# Editing a minibinder against Orrella LptE

How do you get a small protein to hold a surface that mixes exposed backbone, hydrocarbon and charges of both signs? That is the problem at this site on LptE, the LPS-assembly lipoprotein from Orrella, where the edge of a strand lies beside a helix.

Target sequence: MLALTILLTACGFRLQGTTPLPFERLSITIPDNTQFGADVRRAIRAASPDTVIVSNEPLLKGEKPNFQAQLQQVSVSRNIREVSLNPQGRVEEYELTLIFTFRLVNARSEIILPDTTLVTVRDLPYDDNVVQAKEGEIATLFEQMQRSMVDRLMRRITSPDVIQTYERLERKAAQEK

Starting minibinder, 72 residues: MSRENITEKELEAIRAAGRALDNKEELSIEDAFIFFKAKARLEGKKAFSISYNPDDPEQIREIKEVVEKYLQ

The predicted pose of the binder on its target:
Amino acid sequence: MLALTILLTACGFRLQGTTPLPFERLSITIPDNTQFGADVRRAIRAASPDTVIVSNEPLLKGEKPNFQAQLQQVSVSRNIREVSLNPQGRVEEYELTLIFTFRLVNARSEIILPDTTLVTVRDLPYDDNVVQAKEGEIATLFEQMQRSMVDRLMRRITSPDVIQTYERLERKAAQEK
Amino acid sequence: MSRENITEKELEAIRAAGRALDNKEELSIEDAFIFFKAKARLEGKKAFSISYNPDDPEQIREIKEVVEKYLQ
């Protein structure tokens, strides 16, 4: 009686917030010498502590990748647009856009997640009373946008569809031995 | 022609771009903004929009050309 009840309650528990990646070894091509690349790696280590982020540099000719999946940066672009001018022709507002395109592949170069573009947009009002260099304000806002982008990236790559596709491809490969 | 009118801030951004090329690093957002505004100004163009993509080979070539022109 009680043993059956325990099994049924175990099925009802849900994972909230963070879902670990199914990969034991992950390669990341986002440059590690940038704040964005460092933040992505930090977020992955926090969400998936059992995942090892492998080095991108070692390559042996003719032999198998030392990863189960690779998170590939396709492009990153930072756009700054002057949106509003006053009657004297001076800028009153900047529009800042961060565009990040990535994909996820397995060790056989099969697509787990095709090219996916994430976009974050912010407006920066211009204030002539501020003495601080405008370029510094722009850089600070892009740093905030990058942190938001890391969160969105993490949600996308831990989605159930991504995990299911990876596992399906691995099952297929195991059957075709 | 427009070389004689480079500001110190613009010249510093061009020097930073040269170092970034040599070290295979991205420009900071501040330096990229100053750099591309300066490039447009020196070419006699109006720049209402600036896009920086450090992975774009055309932009890497464009940066290299400006650095060579103004820094030797």

Every structure and binding effect I describe is computed, not measured.

In the starting model, the binder's strand pairs with the target's strand, while binder helix 2 rests against the target helix. Each step edits the current lead, and only a predicted improvement replaces it.

## Step 1: I50Y and R61K

The predicted effect of I50Y with R61K on binding is negative. Binder Ile50, in the strand, makes a backbone hydrogen bond with target Ile80. Tyr50 holds no lasting contact, the binder shifts, and its Glu30 loses a hydrogen bond to target Gly136. Position 61, in binder helix 3, has no stable contact either way. I suspect the bulky ring disturbs strand pairing, but the edits aren't separated.

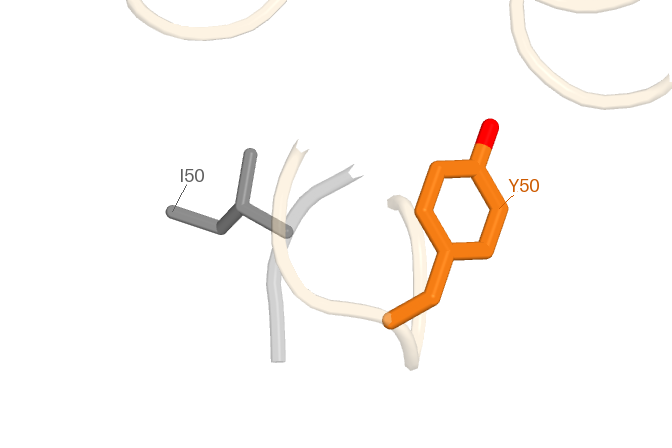
I50Y, with the old binder laid onto the new pose, the old side chain gray and the new orange; target residues, blue elsewhere, are too distant to draw. These views use one predicted model apiece and draw its polar contacts as dashes; a bond that most other predictions lack is treated as absent in the text.

## Step 2: E30K and F48G

Here's my read on E30K with F48G: probably a gain in predicted affinity. In binder helix 2, Glu30 touches target Glu135, Gly136 and Ala139, whereas Lys30 touches only Glu135. That plausibly swaps repulsion for attraction. Loop residue Gly48 keeps Phe48's backbone hydrogen bond to target Glu82, and binder Phe33 picks up target Tyr94. This step alone can't divide the credit, and both edits carry forward.

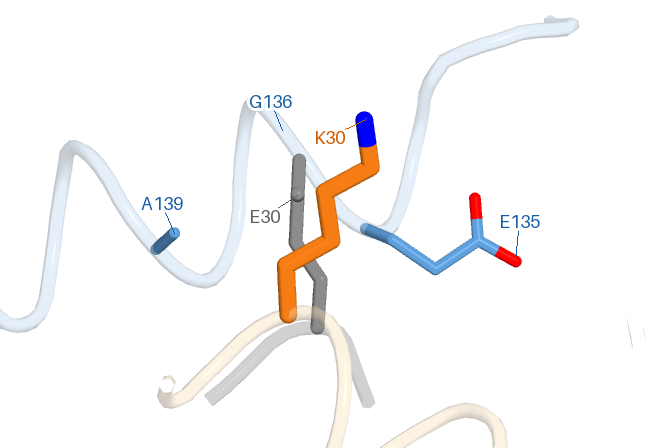
E30K with target Glu135, Gly136 and Ala139.

## Step 3: F33H

Binding is modelled for F33H, which hurts it badly. Phe33, on binder helix 2, nestles among target Ile80, Tyr94, Lys134, Glu135 and Ile138. With histidine, no reliable complex emerges. A smaller, more polar ring is probably a poor match for all that hydrocarbon.

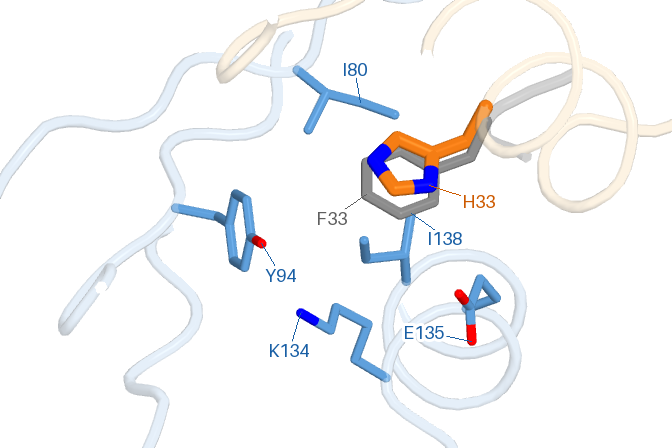
F33H laid onto the earlier pose, with target Ile80, Tyr94, Lys134, Glu135 and Ile138.

## Step 4: K9I

Expected consequence of K9I: weakened binding. Lys9 reaches from binder helix 1 to form a salt bridge with target Glu135, and the short, uncharged isoleucine finds no replacement partner. Binder Lys37 also loses its bridge to target Glu82, and binder Phe33 loses target Tyr94. The missing charge is the simplest explanation.

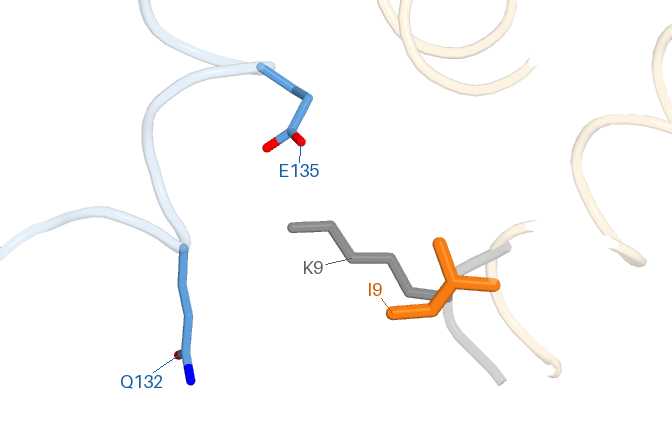
K9I with target Gln132 and Glu135.

## Step 5: E26K and I50Y

The computed verdict on E26K with I50Y is sharply reduced binding. In the current lead, loop residue Glu26 rests on target Thr34 and pairs with target Arg78, while Ile50 bonds to the target strand. The variant can't be placed with confidence. Lysine may repel Arg78, but Tyr50 also appears in step 1's loss, so either or both could be responsible.

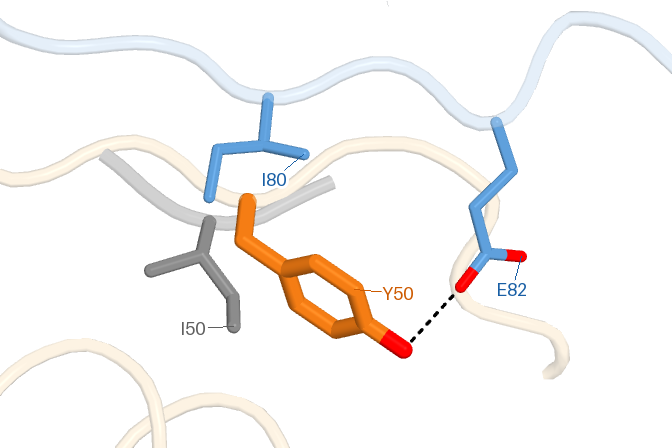
I50Y with target Ile80 and Glu82.

## Step 6: K30E

The effect of K30E on predicted binding is negative. Binder Glu30 regains target Ala139, but again puts an acid against target Glu135. Because Gly48 stays, this reversal isolates position 30 and shows that lysine contributes in its own right. Charge seems to matter more here than the extra packing.

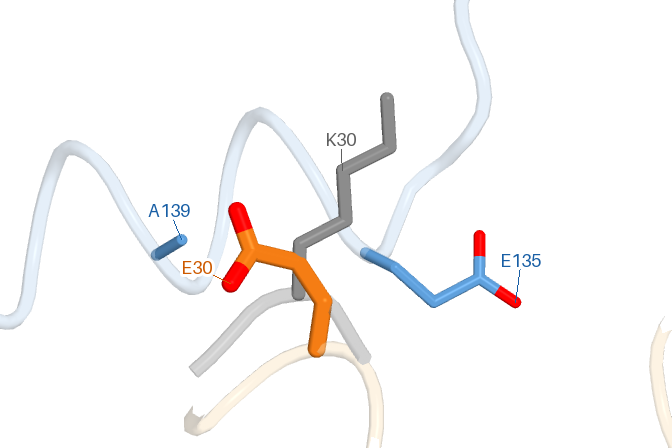
K30E with target Glu135 and Ala139.

## Step 7: F33R

My read on F33R: probably a large loss in modelled affinity. The binder gives up the ring lying against target Ile80 and Ile138, and has no dependable bound position. You might expect arginine to suit nearby target Glu135, but this result and step 3 together suggest that the spot needs a hydrophobic group.

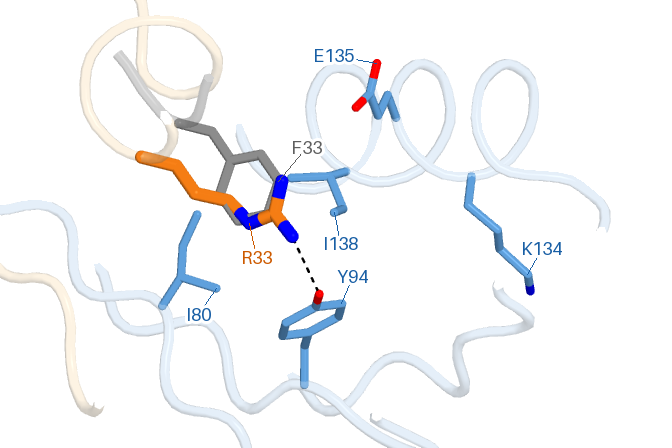
F33R with target Ile80, Tyr94, Lys134, Glu135 and Ile138.

## Step 8: I29E and I50V

Binding is computed for I29E with I50V, and the pair hurts it severely. Ile29, on binder helix 2, lies against target Arg78, Ala139 and Phe142, and binder Ile50 pairs with target Ile80. The variant gives no trustworthy arrangement to inspect. Burying a carboxylate beside Phe142 is likely costly, though I can't clear the smaller valine.

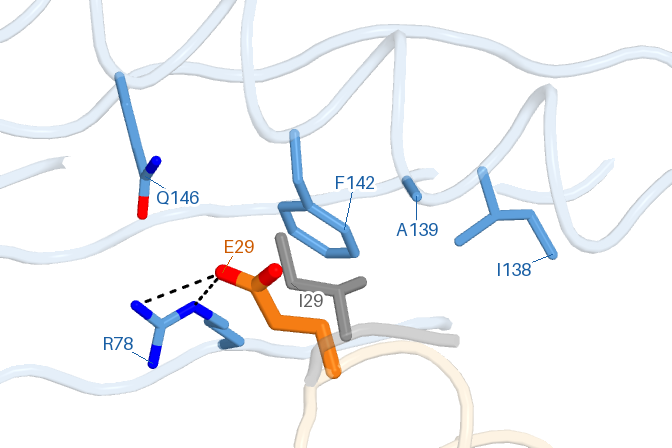
I29E with target Arg78, Ile138, Ala139, Phe142 and Gln146.

## Step 9: P54L

Predicted consequence of P54L: preserved binding. Binder loop residue Pro54 sits on target Val76, whereas Leu54 meets target Arg78 and Ile80 and bonds to Arg78's backbone. The binder slides, so its Ile50 now pairs with target Glu82 and its Lys37 loses the salt bridge there. Gains and losses apparently cancel, and the current lead keeps proline.

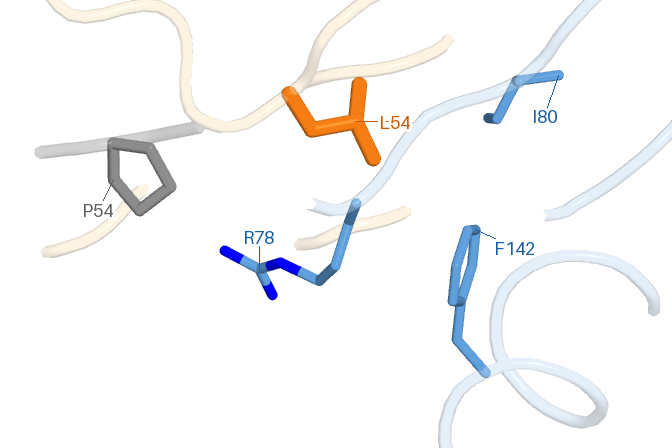
P54L, with the old binder laid onto the new pose, near target Arg78, Ile80 and Phe142.

## Step 10: K9R

The verdict on K9R is essentially unchanged predicted binding. Arginine keeps the salt bridge to target Glu135. Elsewhere, binder Glu25 gains a hydrogen bond to target Asn33, and binder Phe33 loses target Tyr94. Alongside step 4, this suggests that either long, positive side chain will do. Lys9 stays.

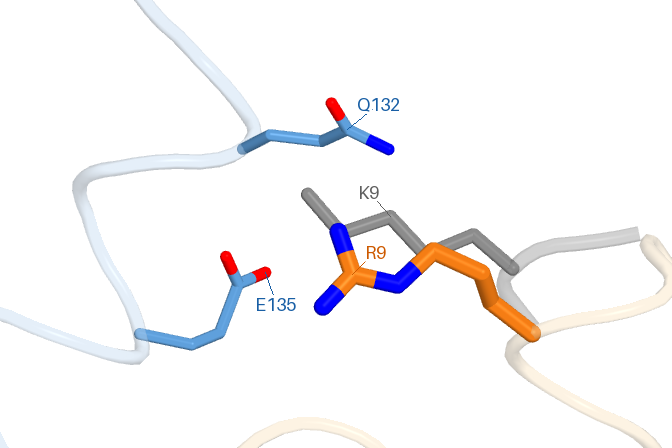
K9R with target Gln132 and Glu135.

## Step 11: K46R

The modelled effect of K46R on binding is positive. Lys46, in a binder loop, has no consistent partner, but Arg46 forms a salt bridge with target Glu82. Arginine's longer reach and broad charged head probably make that possible. The gain comes even though binder Phe33 lets go of target Tyr94, and Arg46 joins the current lead.

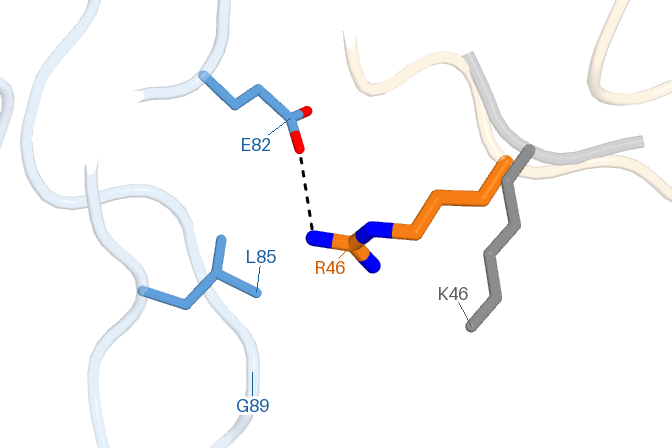
K46R with target Glu82, Leu85 and Gly89.

## Step 12: I34K and R46E

Here's my read on I34K with R46E: probably a steep drop in predicted affinity. Beforehand, Ile34 on binder helix 2 leans on target Glu135, and binder Arg46 bridges to target Glu82. Afterwards, the placement is too uncertain to interpret. Glu46 could repel Glu82, and Lys34 could spoil helix packing, but their shares are unknown.

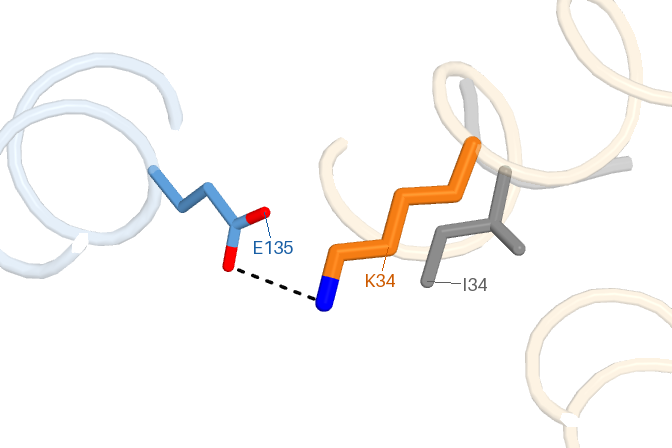
I34K with target Glu135.

## Step 13: G48M and S51Q

Binding is modelled for G48M with S51Q, which together neither help nor hurt. Binder Met48 keeps the backbone bond to target Glu82, as phenylalanine and glycine do. In the binder strand, Ser51 hydrogen-bonds to target Ser77 and Asn79, while Gln51 bonds to the former and rests against the latter. The contacts seem roughly equivalent, and neither edit is kept.

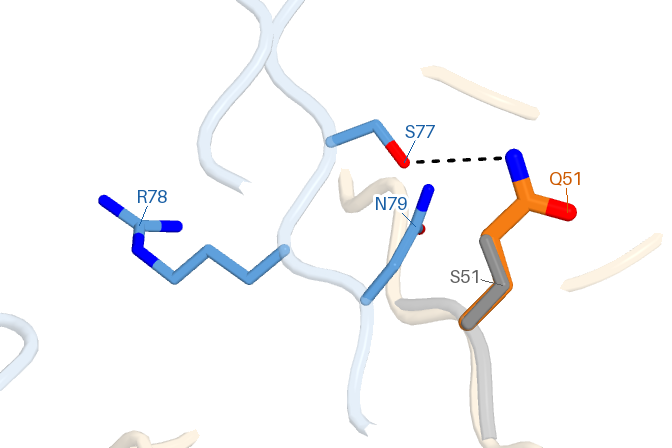
S51Q with target Ser77, Arg78 and Asn79.

## Step 14: N53R

Computed consequence of N53R: strengthened binding. This binder loop position touches target Ser77 before and after, with no new salt bridge. Binder Phe33 regains target Tyr94, but that contact comes and goes without tracking the outcomes, so the contacts don't really explain the gain. Arg53 carries forward.

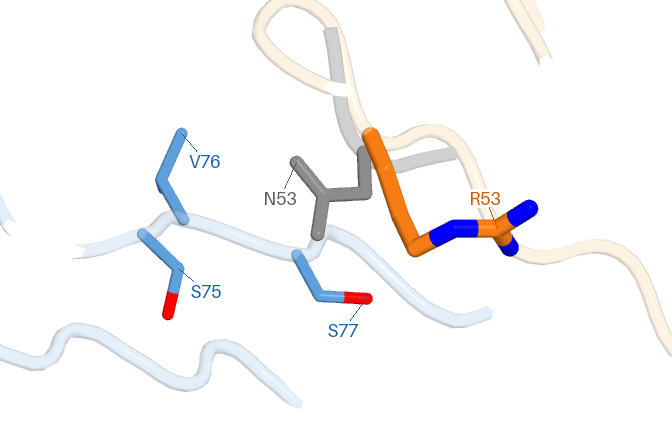
N53R with target Ser75, Val76 and Ser77.

## Step 15: E26P

The predicted verdict on E26P is greatly reduced binding. Binder Pro26 still touches target Thr34, but Glu26's salt bridge to target Arg78 is gone. Losing that pair would fit step 5 too, although proline may also distort the loop.

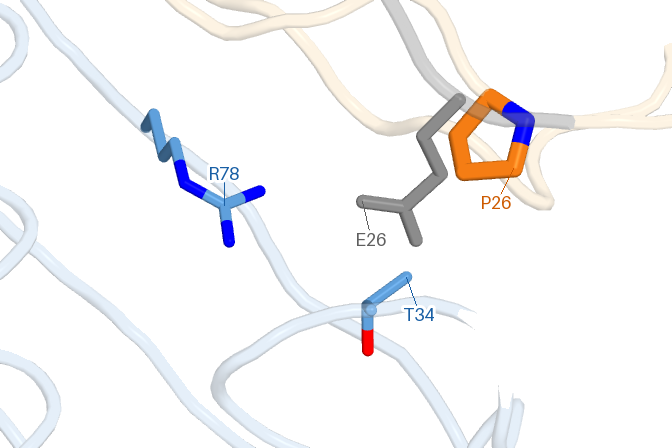
E26P with target Thr34 and Arg78.

## Step 16: S49N

The expected effect of S49N on binding is neutral. Ser49, in the binder strand, only grazes target Ile80 and Arg81. Asn49 settles against Arg81, and binder Asp55 gains a hydrogen bond to target Val76's backbone. Such polar contacts may barely repay the cost of displacing water. Ser49 stays.

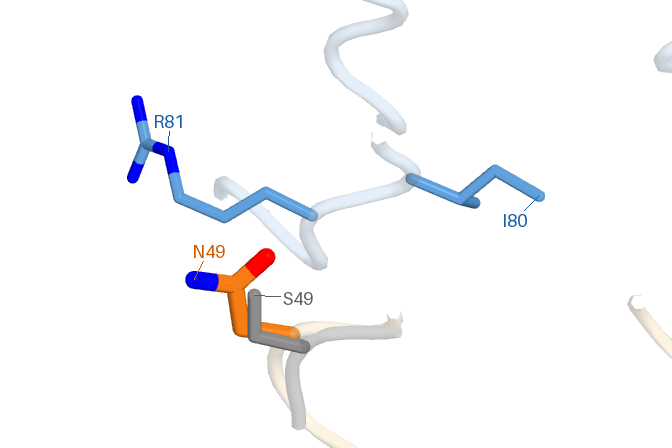
S49N with target Ile80 and Arg81.

## What this target wants from a binder

The best design is the one from step 14, carrying E30K, F48G, K46R and N53R. It is predicted to bind far better than the start, with a confidently modelled interface.

Final sequence: MSRENITEKELEAIRAAGRALDNKEELSIKDAFIFFKAKARLEGKRAGSISYRPDDPEQIREIKEVVEKYLQ

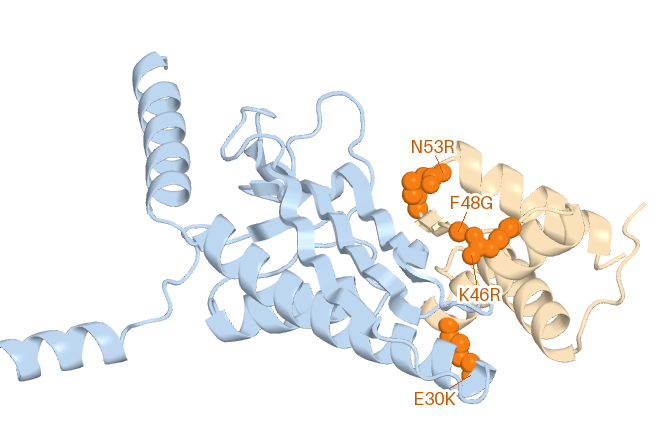
The final complex, with the target pale blue, the binder pale orange and side chains that differ from the start as orange spheres.

The predictions favor a hydrophobic center on binder helix 2, with Phe33 against target Ile80 and Ile138 and, less certainly, Ile29 against target Phe142. Beside it, binder positions 48, 50 and 52 pair through their backbones with target Glu82, Ile80 and Arg78.

Around that center, they favor complementary charges: lysine or arginine at binder position 9 and lysine at 30 for target Glu135, arginine at 46 for target Glu82, and glutamate at 26 for target Arg78. Arginine is also preferred at 53, for unclear reasons. Binder positions 48, 49, 51 and 54 tolerate the substitutions tried.

They argue against polar or charged replacements for binder Phe33, against removing those charge pairs, and against an acid facing target Glu135. Treat tyrosine at binder position 50, glutamate at 29 or 46, and lysine at 26 or 34 as suspect, remembering that each appears only alongside another edit.